Interviewer: How does a small helical binder grip a site that mixes greasy side chains, lysines and exposed backbone? That is the problem posed by this JAB domain-containing protein from bacteria.

The target sequence is: MVYIDASSFLKEVINICNKSMIVTTYESDIEDDLIVKVRVYLIKDAFIDIFYNAGNQKTSFALIENKKRIYGVDDALPIGWHIHPFENPQAHIPSDIITFEEFIKTIETTQVKEFTTQDTKVYSNYL

The starting 64-residue minibinder is: SLLERKRRKRRLLVLFWQAIPDPAQKEEFIEYFLSIASDATPEELEREMAEWFREHGLEPPALQ

Modelled complex:
């Protein structure tokens, strides 16, 4: 596995955010050239919290809606990489490494569907 | 501006999506949009979406 430094990880996240049609904006920070934190705001009233530690490659992506993680992927001992699925976010389902690009593609269709079906008044405020 | 271009594309999505009467085609259209929107200009996206409509027997909406 090729280790990636904090600034390179952030550049990749920004590139994916810029390409994705569901991302409205993001906030980012790098602490000590090591810890990357990004909050990615979506067209739905939701956001993705991203954590990356370049020192040990610990990684976390969490889709947050109504103050709850409704879907997530992280790399944590003792399990390693695992998924918190939409169906049961409390579960820990072992997985392979999942990139941010793969994470965001998983949620894009649902987010766009909800965006297009929102109340006309709410939708007008986003235009 | 990247943000402005995204807003234009999302506006196009909703305009075209609302003009589709069949719910199954609405879902198909969303998947189509996601497959092409990132790499297209708003003008290219509009042309491609209009062509998709015609290929599916639908009249593209008027742009206003």
């Amino acid at each position: 596995m090729v280790y990636i430094d904090a600034s390179s990880f952030l550049k990749e996240v920004i590139n994916i955010c810029n390409k994705s049609m569901i991302v409205t904006t993001y906030e980012s920070d790098i602490e000590d050239d090591l810890i990357v934190k990004v909050r990615v705001y979506l067209i739905k009233d939701a956001f993705i919290d991203i954590f990356y530690n370049a020192g040990n490659q610990k990684t976390s992506f969490a889709l947050i809606e109504n103050k709850k993680r409704i879907y997530g992927v992280d790399d944590a001992l003792p399990i390693g990489w695992h998924i918190h699925p939409f169906e049961n976010p409390q579960a820990h389902i072992p997985s392979d490494i999942i990139t941010f690009e793969e994470f965001i593609k998983t949620i894009e269709t649902t987010q766009v569907k909800e965006f297009t079906t929102q109340d006309t008044k709410v939708y007008s405020n986003y235009l | 501006s990247l943000l402005e271009r995204k807003r234009r594309k999302r506006r196009l999505l909703v305009l075209f999506w609302q003009a589709i009467p069949d719910p199954a085609q609405k879902e198909e259209f969303i998947e189509y949009f996601l497959s092409i929107a990132s790499d297209a200009t708003p003008e290219e996206l509009e042309r491609e979406m209009a062509e998709w409509f015609r290929e599916h027997g639908l009249e593209p909406p008027a742009l206003q």

Designer: It needs shape and polarity to match together. Its first helix lies along target residues N18, M21, F115 and T116, while its second meets M21 and the stretch from E108 to K113. All structures and binding changes here are computational predictions, not observations.

Interviewer: The first candidate carries L2I and R10L, both in the first helix. Is it predicted to be at least as good as the start, our initial reference?

Designer: Yes, it about matches it, so the reference stays. Position 2 lets go of target N18, and position 10 trades target I43 and F115 for L127. Binder R7 gains a backbone hydrogen bond to target Y126, so gains and losses may cancel.

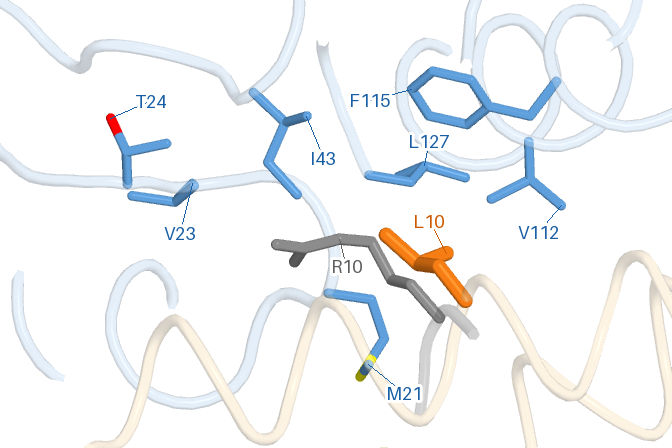
R10L near target M21, I43, F115 and L127, with the old side chain gray, the new one orange and target residues blue. Dashes in these pictures mark polar contacts in a single prediction; a bond that most other predictions lack is treated as absent in the text.

Interviewer: Is F33P, in the second helix, a stronger or weaker binder in the model?

Designer: Weaker. The phenylalanine rests against target M21, a contact that proline does not keep. Proline also lacks the amide hydrogen that a helix needs, so it may distort the backbone.

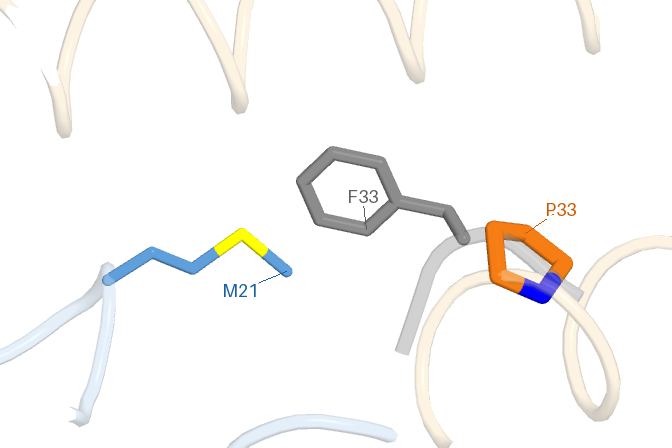
F33P beside target M21.

Interviewer: Which better describes R10E, stronger or weaker?

Designer: Far weaker, by prediction. The arginine lies against target I43 and F115, whereas with glutamate the model finds no reliable bound arrangement. A short acidic side chain probably suits that greasy patch poorly.

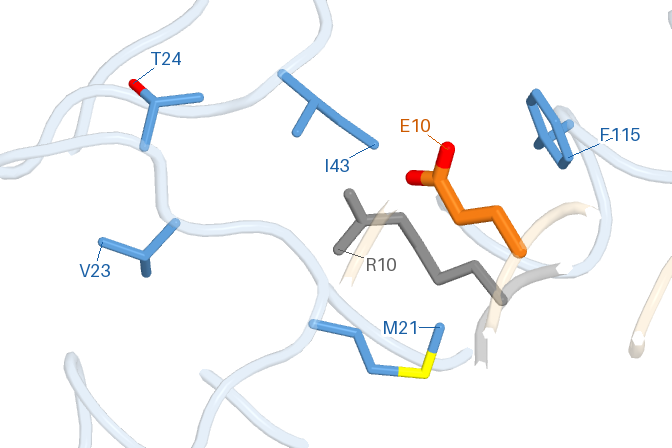
R10E with target M21, I43 and F115.

Interviewer: How does S38G, at the end of the second helix, affect the computed bound state?

Designer: It stabilises it, and this becomes the reference. Serine's hydrogen bond to the backbone of target K19 goes, and glycine only grazes K19 and M21. But binder R7 and R10 gain hydrogen bonds to the backbone of target N125 and Y126, respectively. Glycine's small size or flexibility may let the binder settle differently.

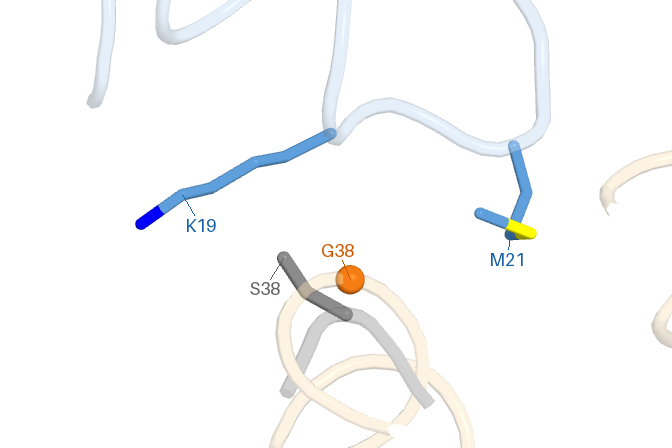
S38G beside target K19 and M21.

Interviewer: Does R7V with G38Q at least match the new reference?

Designer: No, it is predicted to fall far short. Valine abandons the arginine's contacts with the target's tail, N125 to L127. Glutamine reaches target K19 and hydrogen-bonds to K105, evidently without compensating, though either edit could be costly.

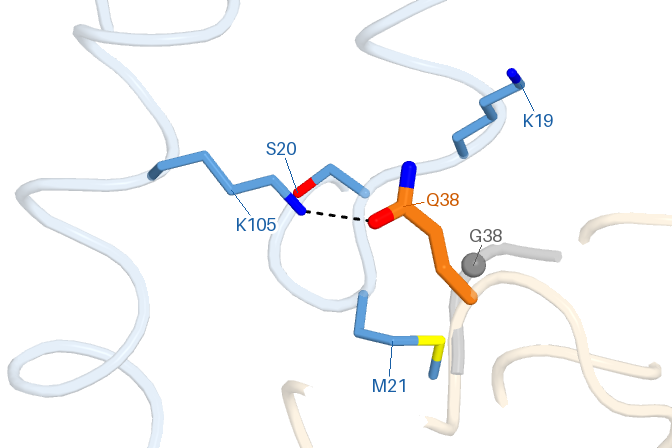
G38Q with target K19, M21 and K105.

Interviewer: Is R10L with E27D stronger or weaker?

Designer: Stronger in the model, and both edits pass into the reference. Leucine gives up the arginine's hydrogen bonds to the backbone of target M21 and Y126 but keeps nonpolar contact with F115 and Y126. In the second helix, aspartate forms a salt bridge with target K113, which the glutamate only brushes in the outgoing reference. Both make chemical sense, but the credit cannot be divided.

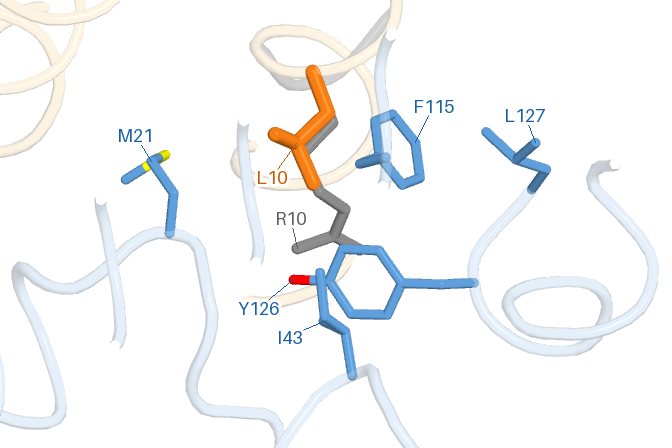
R10L among target M21, F115, Y126 and L127.

Interviewer: Which describes L3H with L34H, a stronger binder or a weaker one?

Designer: A much weaker one, the model says. Binder L3 sits against target T24 and Y126, while histidine there scarcely reaches T24. At 34, leucine's packing with target E108 and T109 gives way to contact with K105 and a hydrogen bond to E108. Polar rings may be poor substitutes for leucine at one or both positions.

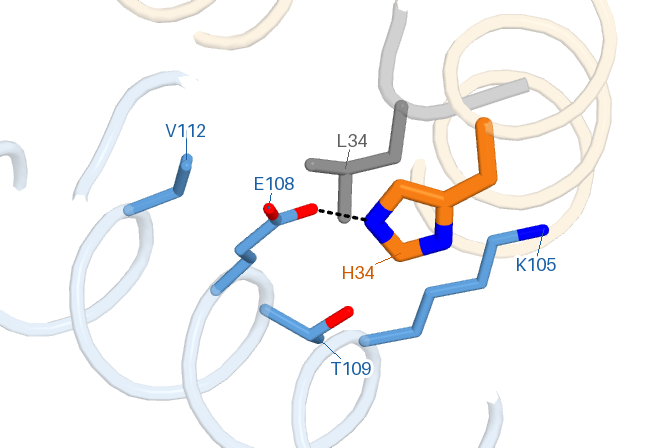
L34H with target K105, E108 and T109.

Interviewer: What is the predicted impact of I30L on the bound state?

Designer: It is greatly destabilised. Isoleucine leans on target K113, and leucine keeps that contact and adds V112. The contacts do not explain the loss.

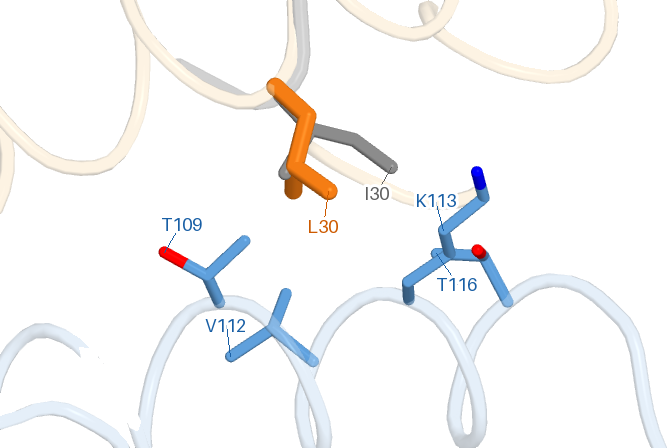
I30L near target V112 and K113.

Interviewer: Does K6R with E31G clear the bar set by the reference?

Designer: No, its predicted binding is far weaker. Binder K6 hydrogen-bonds to the backbone of target C17, N18, S20 and V23, and arginine loses C17 and N18. Lysine's compact ammonium group probably fits that cluster of carbonyls better. E31 only skims target K105 and T109, but glycine there could loosen the second helix, so the blame is uncertain.

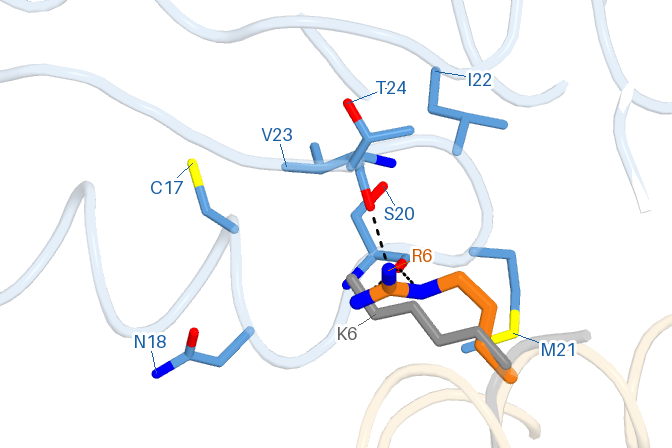
K6R beside target C17, N18, S20 and V23.

Interviewer: Is L2H with L34K stronger or weaker?

Designer: Far weaker by computation, with no dependable placement on the target. In the reference, L2 touches target N18, and L34 touches E108 and T109. Lysine might seem a partner for E108, but replacing both leucines with polar residues may sacrifice too much packing.

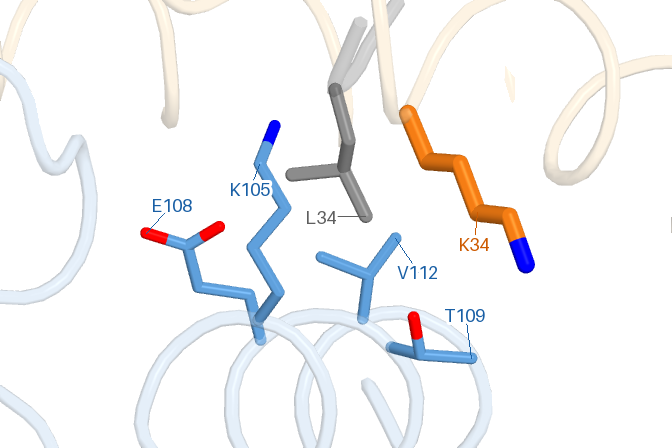
L34K with target K105, E108 and T109.

Interviewer: And R7K with K9I: which way does the prediction go?

Designer: Toward much weaker binding. Lysine at 7 still touches target Y126 but loses the arginine's hydrogen bond to its backbone. Position 9 meets target M21 with either side chain, while binder A37 loses M21. The missing hydrogen bond is a plausible cause, though not an isolated one.

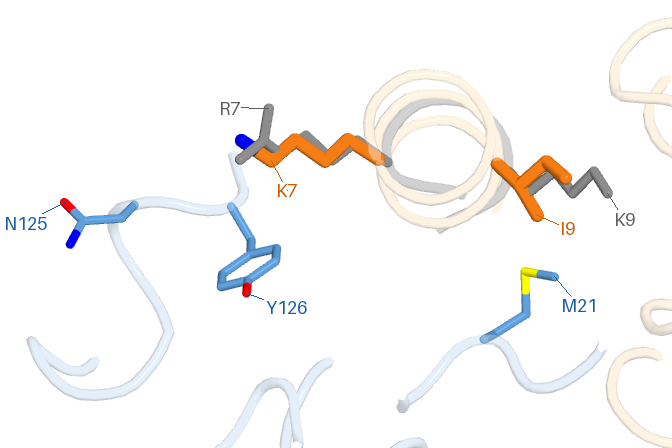
R7K and K9I with target M21, N125 and Y126.

Interviewer: How do D27N and G38S affect the bound state?

Designer: They are predicted to destabilise it greatly. Neutral asparagine cannot keep the salt bridge to target K113. Serine touches target K19, but binder D39 loses its salt bridge to that lysine. Losing these charge pairs could explain the drop.

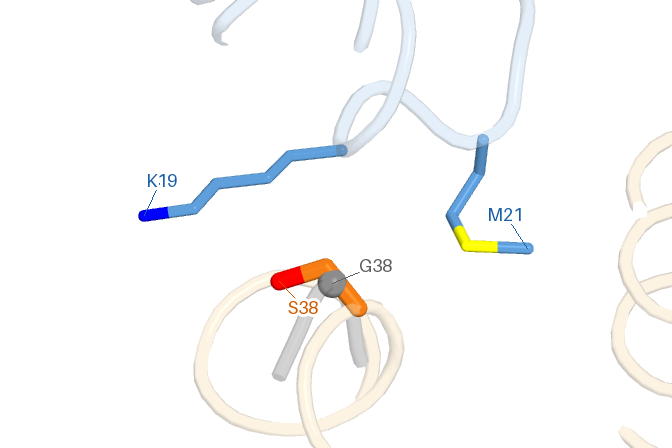
G38S next to target K19 and M21.

Interviewer: Does R11H, in the first helix, hold up against the reference?

Designer: Yes, it is predicted to be about equal, and the reference is unchanged. Arginine lies against target L127 and histidine hardly reaches it, which suggests that this contact contributes little.

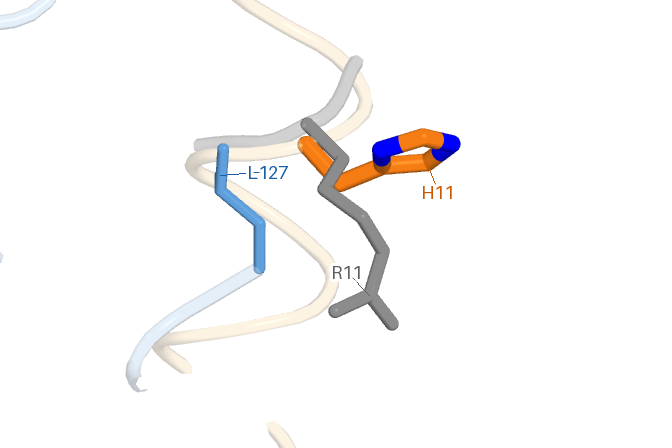
R11H beside target L127.

Interviewer: Is G38L stronger or weaker?

Designer: Far weaker in the model. Leucine makes fuller contact with target K19 than glycine does, yet the first helix loses contacts with target N18, T116 and T117. A side chain here may shift the whole binder, which would fit the serine and glutamine candidates too.

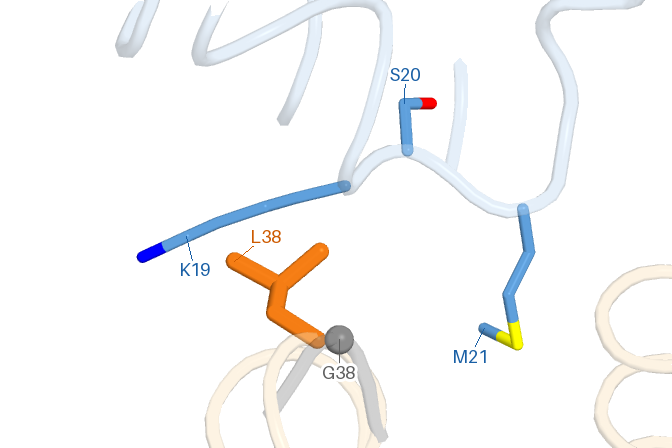
G38L with target K19, S20 and M21.

Interviewer: Which better describes L34I, stronger or weaker?

Designer: Weaker, as computed. Isoleucine keeps leucine's contacts with target E108 and T109 and adds K105 and V112, while binder K6 loses its packing against target S20. Branching close to the backbone may suit this helix less well; the added contacts do not account for the result.

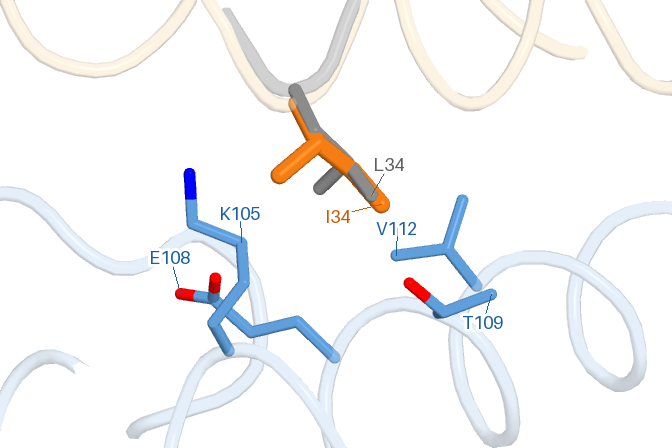
L34I among target K105, E108, T109 and V112.

Interviewer: What do R11L and L34F do to the modelled bound state?

Designer: They destabilise it greatly. Position 11 still touches target L127. Phenylalanine keeps target E108 but swaps T109 for M21 and V112, while binder L10 and L13 lose target F115 and T116. The bulky ring may displace the first helix, though R11L could contribute.

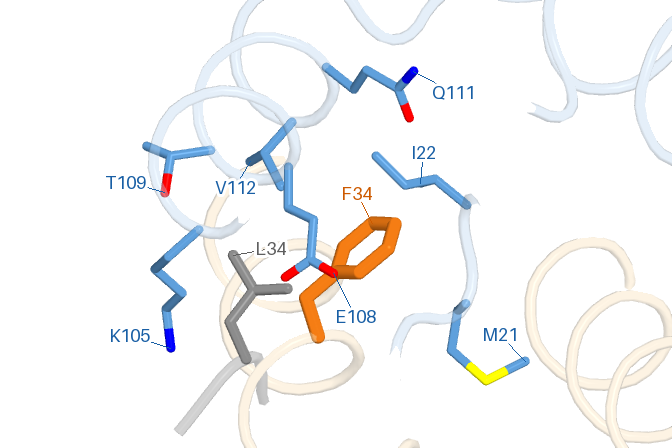
L34F with target M21, E108, T109 and V112.

Interviewer: Which design is best overall?

Designer: The one carrying S38G, R10L and E27D. It is predicted to bind far better than the start, with a confidently modelled interface.

Its sequence is: SLLERKRRKLRLLVLFWQAIPDPAQKDEFIEYFLSIAGDATPEELEREMAEWFREHGLEPPALQ

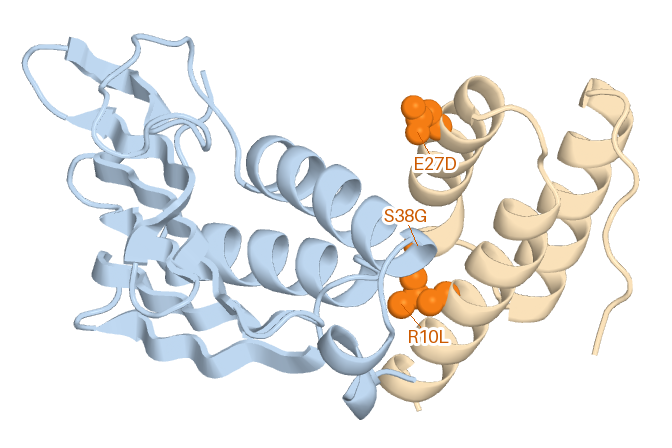
The final complex, with the target pale blue, the binder pale orange and side chains that differ from the start as orange spheres.

Interviewer: So what does this target want from a binder?

Designer: On the first helix, the predictions favor lysine at 6 for the target backbone between C17 and V23, arginine at 7 for the backbone of Y126, and leucine at 10 against F115 and Y126. On the second, they favor aspartate at 27 facing target K113, isoleucine at 30, phenylalanine at 33 against M21, leucine at 34 against E108 and T109, and glycine at 38. Support for positions 6, 7 and 27, and for leucine at 10, comes from paired edits, so it is less certain. Position 11 tolerates histidine.

They disfavor glutamate at 10, proline at 33 and the larger residues tried at 38. Even swapping leucine and isoleucine at 30 or 34 weakens predicted binding despite added contacts, so exact shape seems to matter more than touching more of the target.